An antibody Fv against a helical face of a TolC family protein

The surface this binder covers is an almost entirely helical face of a TolC family protein from Sphingobacteriaceae. Charged side chains lie among exposed aromatic and aliphatic ones, so the face offers both polar partners and nonpolar patches. All structures here are computed, and every effect on binding is a prediction drawn from them, with nothing measured.

The target, possibly one domain of the full protein: MSVLPTEKALELERLEKIATEKRIAYEKLDNELFAKNASQDIALLPEYTKAKRELTQAVNDYNTFRFSLSVAYNI

The starting Fv: VH: EVQLQQSGAELVRPGALVKLSCKASGFIFTDLRIHWVKQRPEQGLELIGWIYPGRGSTIYDPKFQDKASITADTSSNTAYLQLSSLTSEDTAVYYCARLSLDSLNYWGQGTTLTVSS VL: DIKMTQSPSSMSASLGESVTITCKASRDIEVLLSWYQQKPWKSPKTLIYYMFFLNDGVPSRFSGSGSGQDYSLTISSLESDDTATYYCLQRPNRPYTFGSGTKLELK

Structure prediction before any mutation:
């Protein structure tokens, strides 16, 4: 990481922040929906599915970029 | 500080019924789920189910649906795991835990149950 | 109903080495996987939740990776205190399922 250009380091930080925000939102929603719908499978609810998809995408975006940096900068 | 304090070890005979307890402190008991986990050395960790104490709502792994009953008492901040028709297969350590979706994951110290004839 | 296959079931390693433990899900679990450490005679503790978020107090030499059905935990700069059994847990599908565990011994 010490040889990583500043612009790449900032983009990695940005992607990590997005993944963190999506994690927090997903956790909050999962807890709220379980509290309301405890006897039902919440996995099919549109808002739950959307939040899960956004978290998954953010995590994948971060990991893809991180991997590209490890290849490009031999780190 | 979050704590999950479990009841002491149990030695019981086959066919009996046992009720294990898990007293919570350091968080709002009615706001979060409490999970129960079984551990035998050869089988690792198995989720039994969980309860949302605020509504008393429970979910069980189908494997435990006829074995386990999870309840909570909000006046004492205590969750319970009741196991019925005990056999040697039920000999294990039982944990209560917050397998929470946030960073505040906590496990109780475990309760050893021995089913012996 | 999702099977989690963990490998290896056990391993030995030397101080300072790196090791990798894998979990394979029977279907896509959408990167929603957590890692737990259980030291002998102690209750489990959370290492990593949602693949790469380190729990408080967990050193950065622990890291997660993977996608789809294939996930791994890497422990670098091994210390003797890392002797433990490691479990994965998948979260997107109820009932949540643990992996079978990997016992790690340090020499």
């Amino acid at each position: 990481m010490s040889v990583l250009p500043t612009e790449k380091a900032l983009e990695l930080e940005r992607l990590e922040k997005i993944a963190t925000e999506k994690r927090i939102a997903y956790e909050k929603l999962d807890n709220e929906l379980f509290a309301k719908n405890a006897s039902q499978d919440i996995a099919l609810l549109p808002e739950y599915t959307k939040a899960k998809r956004e978290l998954t995408q953010a995590v994948n975006d971060y990991n893809t970029f991180r991997f590209s940096l490890s290849v490009a900068y031999n780190i | 500080e979050v704590q999950l304090q479990q009841s002491g070890a149990e030695l019981v005979r086959p066919g009996a019924l046992v009720k294990l307890s898990c007293k919570a402190s350091g968080f709002i008991f009615t706001d979060l789920r409490i999970h129960w986990v079984k551990q035998r050395p050869e089988q690792g960790l198995e989720l039994i189910g969980w309860i949302y104490p605020g509504r008393g709502s429970t979910i069980y792994d189908p494997k435990f649906q006829d074995k386990a009953s999870i309840t909570a008492d909000t006046s004492s901040n205590t969750a319970y795991l009741q196991l019925s028709s005990l056999t040697s297969e039920d000999t294990a350590v039982y944990y209560c835990a917050r397998l929470s979706l946030d960073s505040l994951n906590y496990w109780g110290q475990g309760t050893t149950l021995t089913v012996s004839s | 109903d999702i099977k989690m296959t963990q490998s290896p079931s056990s391993m030995s390693a030397s101080l300072g080495e790196s090791v990798t433990i894998t979990c394979k899900a029977s279907r896509d679990i959408e990167v929603l996987l957590s890692w737990y450490q259980q030291k002998p005679w102690k209750s489990p503790k959370t290492l990593i939740y949602y693949m790469f978020f380190l729990n408080d107090g967990v050193p950065s030499r622990f890291s997660g990776s993977g996608s789809g059905q294939d996930y791994s935990l890497t422990i670098s700069s091994l210390e003797s205190d890392d002797t433990a059994t490691y479990y994965c847990l998948q979260r997107p599908n109820r009932p949540y399922t643990f992996g079978s565990g990997t016992k790690l011994e340090l020499k």

Binder residues carry H: for the heavy chain or L: for the light chain, and target residues have no prefix. Numbering runs sequentially along each chain and follows no antibody scheme.

At the start, the heavy chain gathers around Phe34 and Ala35, while the light chain spans Ala19 to Tyr26 and Lys52 to Asn63. H:Arg33 and L:Arg94 both form salt bridges with Asp30. Each step modifies the current lead, the best design so far, which is initially this Fv.

Alanine in place of H:Arg33 yields a predicted binder about equivalent to the current lead. This CDR-H1 position gives up its salt bridge with Asp30 and its packing on Phe34. New contacts elsewhere, including L:Arg94 against Phe34, may compensate. The replacement is not kept.

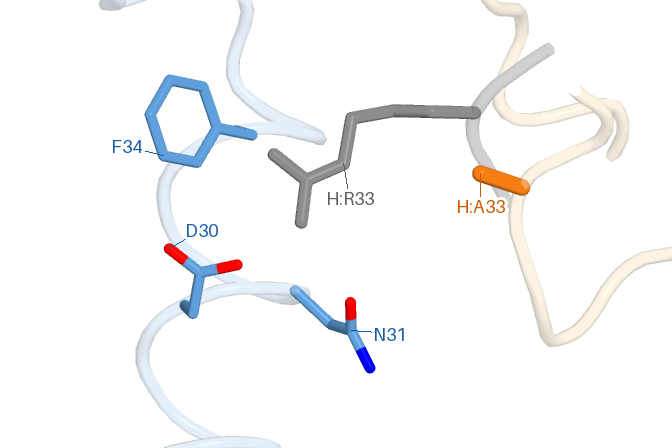
Alanine in place of H:Arg33 near Asp30, Asn31 and Phe34, with the old side chain gray, the new one orange and target residues blue. Each close-up shows one of several predicted models, with close polar atoms joined by dashes; the discussion ignores those that don't recur across predictions.

With serine in place of H:Leu32 and leucine in place of L:Phe53, predicted binding holds steady. H:Leu32, in CDR-H1, only grazes Asn31, so serine has little to lose. In CDR-L2, the phenylalanine lies against Ala19, Thr20 and Arg23, whereas leucine meets Arg23, Val59 and Tyr62 in a shifted pose. One set of packing contacts seems to substitute for another, and the current lead stays.

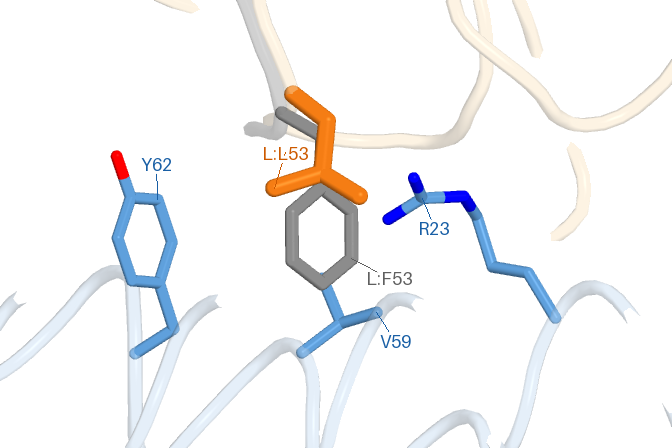
Leucine in place of L:Phe53 near Arg23, Val59 and Tyr62, with the old binder overlaid on the new pose.

Tryptophan in place of H:Arg33 seems inconsequential for modelled binding. The ring rests on Asn31, and the arginine's contacts with Asp30 and Phe34 disappear. Both a small and a large side chain now suggest that this salt bridge is dispensable. Tryptophan is not adopted.

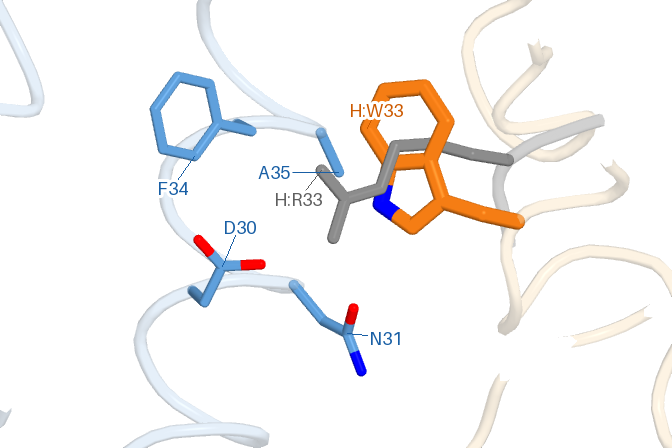
Tryptophan in place of H:Arg33, with Asp30, Asn31, Phe34 and Ala35.

Phenylalanine in place of L:Leu32 yields a binder predicted to be tighter. This CDR-L1 residue keeps its packing on Lys52 and Leu55 and now also reaches Tyr26. The ring probably fills the space between these helical segments better than leucine does. Although L:Glu30 loses its salt bridge with Lys52, this design becomes the current lead.

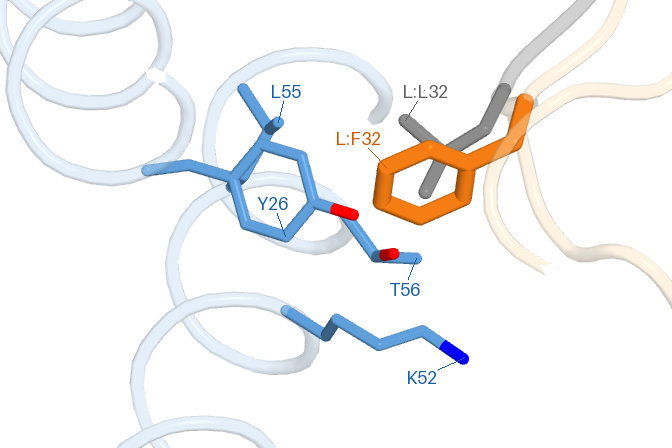
Phenylalanine in place of L:Leu32, with Tyr26, Lys52, Leu55 and Thr56.

With valine in place of L:Phe52, computed binding improves. The phenylalanine, in CDR-L2, touches Val59 and Asn63, while valine sits against Tyr62, Asn63 and Arg66. Nearby, L:Phe53 picks up Ala19 and the backbone of L:Gly64 hydrogen bonds to Arg66. A compact side chain may let this edge of the light chain settle closer. Valine is carried forward.

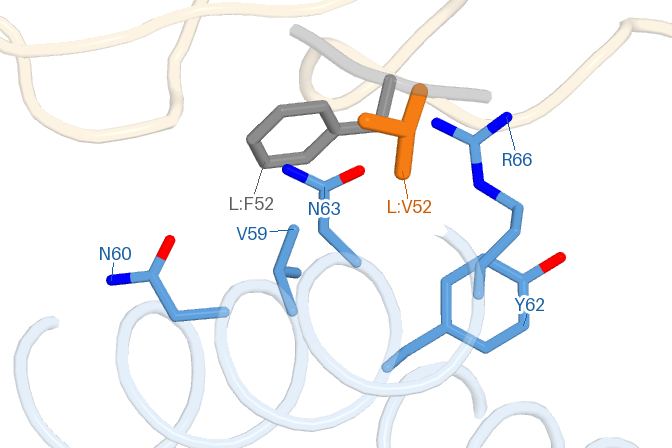
Valine in place of L:Phe52, with Val59, Tyr62, Asn63 and Arg66.

Serine in place of H:Leu32 together with asparagine in place of H:Ser100 appears to matter little to predicted binding. The leucine merely brushes Asn31, as the CDR-H3 serine does Glu27, and neither new residue holds a lasting contact. Both positions look peripheral, and the pair is set aside.

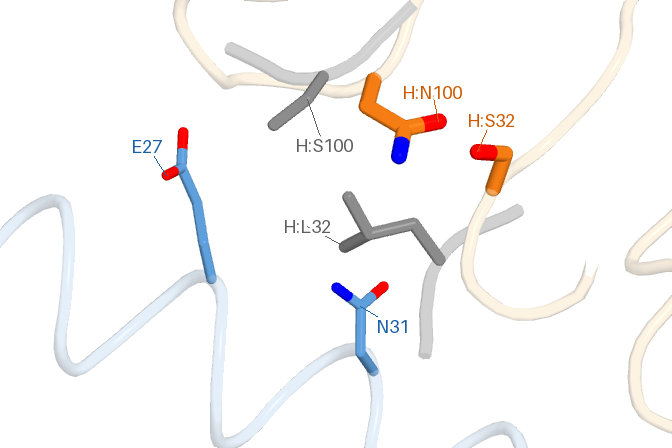
Serine in place of H:Leu32 and asparagine in place of H:Ser100, with Glu27 and Asn31.

Tryptophan in place of L:Phe32 yields a looser binder in the prediction. It touches the same Tyr26, Lys52 and Leu55, but L:Glu30 loses its hydrogen bond to Thr56. The larger ring gains no partner and may disturb the loop. Since leucine also does less well, the site seems to prefer the size and shape of phenylalanine, which stays.

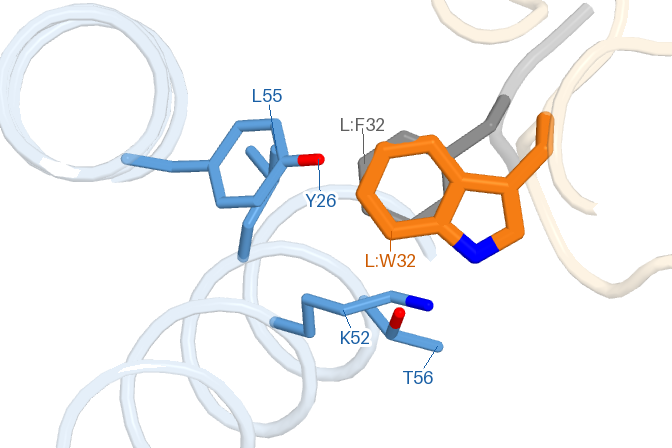
Tryptophan in place of L:Phe32, with Tyr26, Lys52, Leu55 and Thr56.

With lysine in place of H:Arg55, expected binding is about unchanged. Lysine preserves the positive charge in CDR-H2 and the packing on Ala35, but lacks arginine's hydrogen bond to the Ala35 backbone. That bond apparently contributes little. Arginine remains.

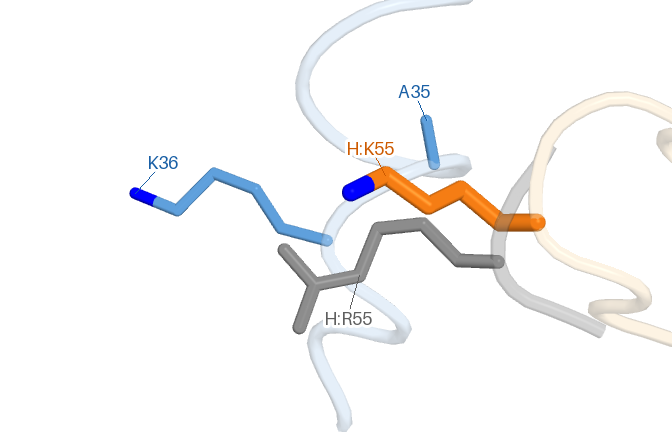
Lysine in place of H:Arg55, with Ala35 and Lys36.

Phenylalanine in place of H:Leu32 together with glycine in place of L:Phe53 appears strongly unfavorable to predicted binding. Neither new residue holds onto the target, so the light touch on Asn31 and the packing on Ala19 are gone. The pose shifts, and H:Arg33 and H:Tyr52 both leave Phe34. Glycine is the likelier cause, because it removes a packing side chain and loosens the backbone, but neither replacement is tested alone. Both are discarded.

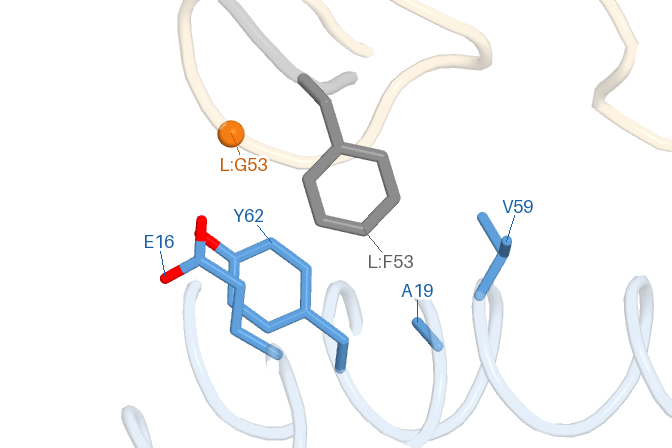
Glycine in place of L:Phe53, with Glu16, Ala19, Val59 and Tyr62.

Phenylalanine in place of L:Tyr49 yields a binder modelled as on a par with the current lead. This framework position lies against Arg23 with either ring, which suggests that the hydroxyl is unimportant. Tyrosine is retained.

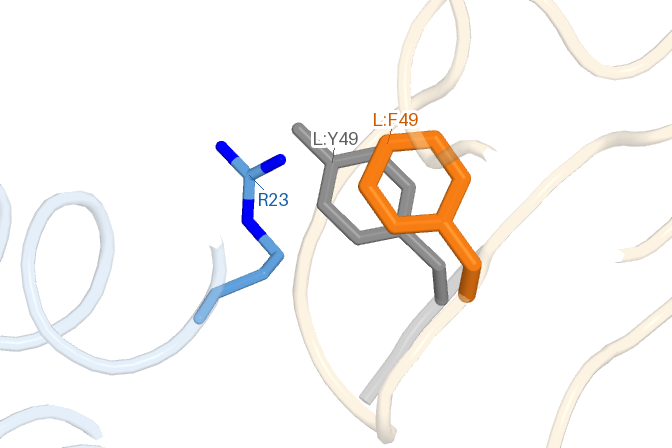
Phenylalanine in place of L:Tyr49, with Arg23.

With glycine in place of H:Arg55, computed binding holds steady. Both the packing and the hydrogen bond at Ala35 vanish, and nothing new takes over. A side chain can evidently touch the target while adding little. The current lead is unchanged.

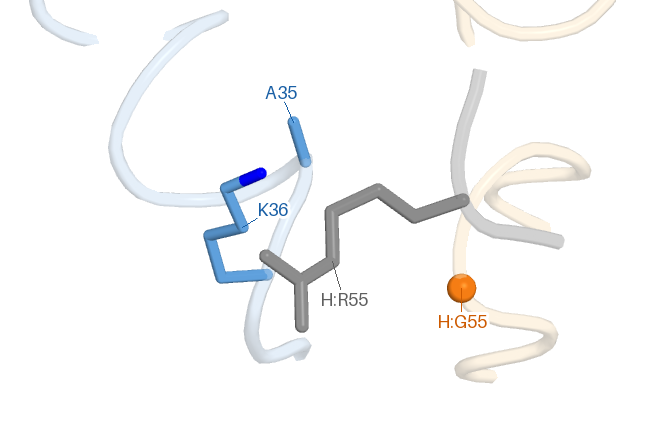
Glycine in place of H:Arg55, with Ala35 and Lys36.

Methionine in place of H:Arg55 seems to make no real difference to predicted binding. It still rests on Ala35, while H:Ser57 now supplies a hydrogen bond to that residue's backbone. Charged, nonpolar and absent side chains all fare alike here, and arginine stays.

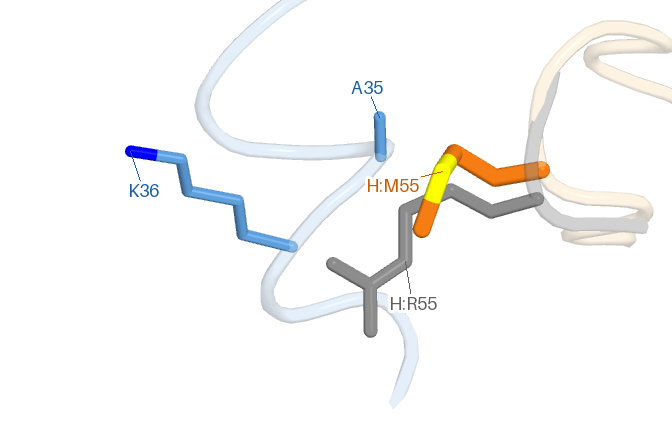
Methionine in place of H:Arg55, with Ala35 and Lys36.

Glutamate in place of H:Asp102 and tyrosine in place of L:Pro92, applied together, yield a tighter predicted binder. The aspartate, in CDR-H3, hardly reaches Arg23 and Glu27, whereas glutamate makes a backbone hydrogen bond with Glu27. The proline, in CDR-L3, only skims Lys52, whereas tyrosine packs against it and adds a backbone hydrogen bond. L:Ser65 also gains a hydrogen bond to Asn63. Firming up marginal contacts plausibly explains the gain, though the credit cannot be divided. Both replacements enter the current lead.

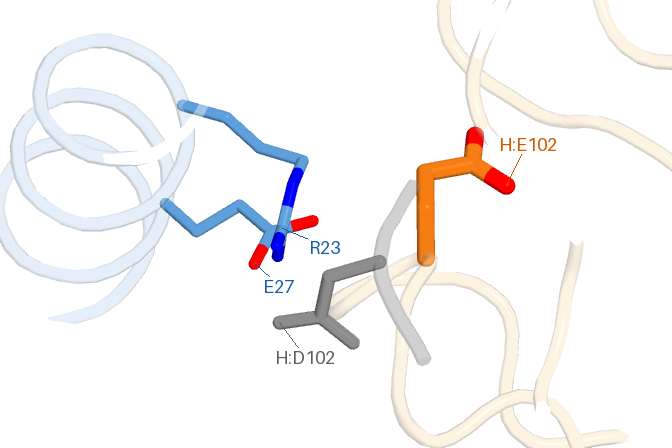
Glutamate in place of H:Asp102, with Arg23 and Glu27.

With tryptophan in place of L:Tyr49, modelled binding stays about level. The position loses its contact with Arg23, which instead forms a salt bridge with H:Glu102. Light chain contacts with Thr20, Val59 and Asn63 are also lost, so gains and losses may cancel. Tyrosine is kept.

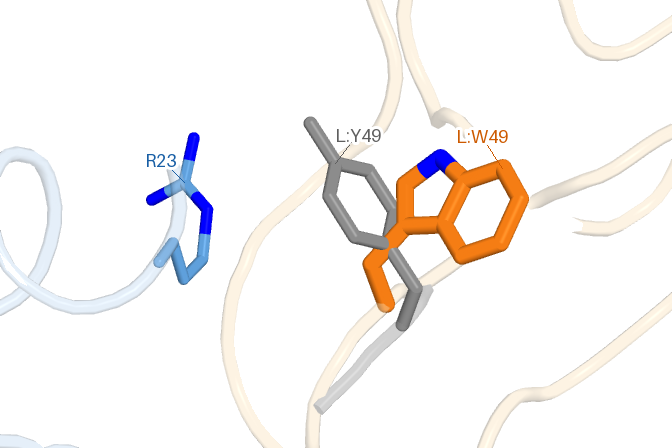
Tryptophan in place of L:Tyr49, with Arg23.

Proline in place of H:Arg33 appears favorable to predicted binding. Proline abandons Asp30 and Phe34 and only grazes Asn31. Meanwhile L:Arg94 regains its salt bridge with Asp30 and meets Phe34, and L:Phe53 reaches Tyr62, though some packing elsewhere is lost. Proline's own contacts do not explain the gain. Since alanine and tryptophan make no difference in the starting Fv, removing arginine is probably not enough; proline may shape the loop, or depend on the intervening replacements. It is kept.

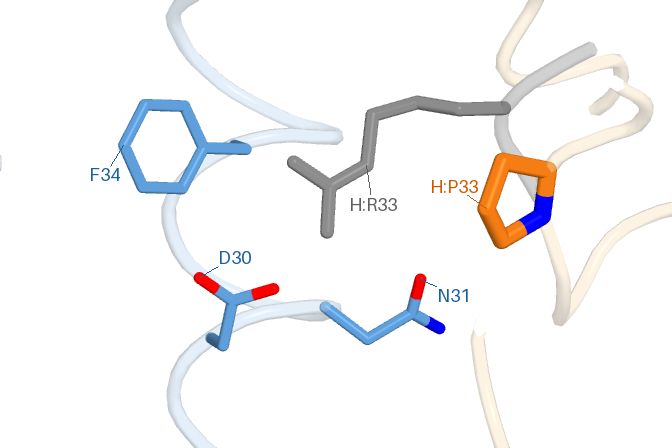
Proline in place of H:Arg33, with Asp30, Asn31 and Phe34.

The best design overall carries H:Pro33, H:Glu102, L:Phe32, L:Val52 and L:Tyr92. It is predicted to bind far better than the starting Fv, and its interface is modelled with confidence.

Its sequence: VH: EVQLQQSGAELVRPGALVKLSCKASGFIFTDLPIHWVKQRPEQGLELIGWIYPGRGSTIYDPKFQDKASITADTSSNTAYLQLSSLTSEDTAVYYCARLSLESLNYWGQGTTLTVSS VL: DIKMTQSPSSMSASLGESVTITCKASRDIEVFLSWYQQKPWKSPKTLIYYMVFLNDGVPSRFSGSGSGQDYSLTISSLESDDTATYYCLQRYNRPYTFGSGTKLELK

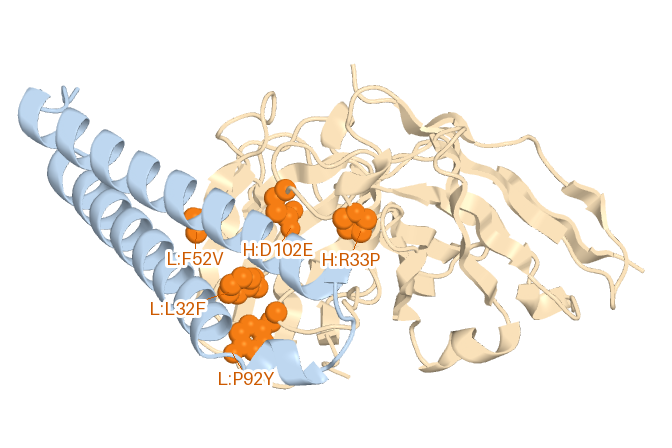
The whole final complex, with the target pale blue, the binder pale orange and side chains that differ from the start as orange spheres.

Against this target, the predictions favor well-sized nonpolar side chains on the light chain. L:Phe32 spans Tyr26, Lys52 and Leu55, and compact L:Val52 suits Tyr62 and Asn63. L:Phe53 covers Ala19, Val59 and Tyr62, and leucine seems tolerable there. The predictions also favor the pairing of L:Tyr92 at Lys52 with H:Glu102 at Glu27.

Around Asp30 and Phe34 they favor H:Pro33, leaving L:Arg94 to provide the positive partner for Asp30 and to share Phe34 with H:Tyr52. The replacements tried at H:Arg55 and L:Tyr49 matter little. What the predictions advise against is extra bulk, whether tryptophan in place of L:Phe32 or phenylalanine in place of L:Val52, and above all glycine in place of L:Phe53 combined with phenylalanine in place of H:Leu32.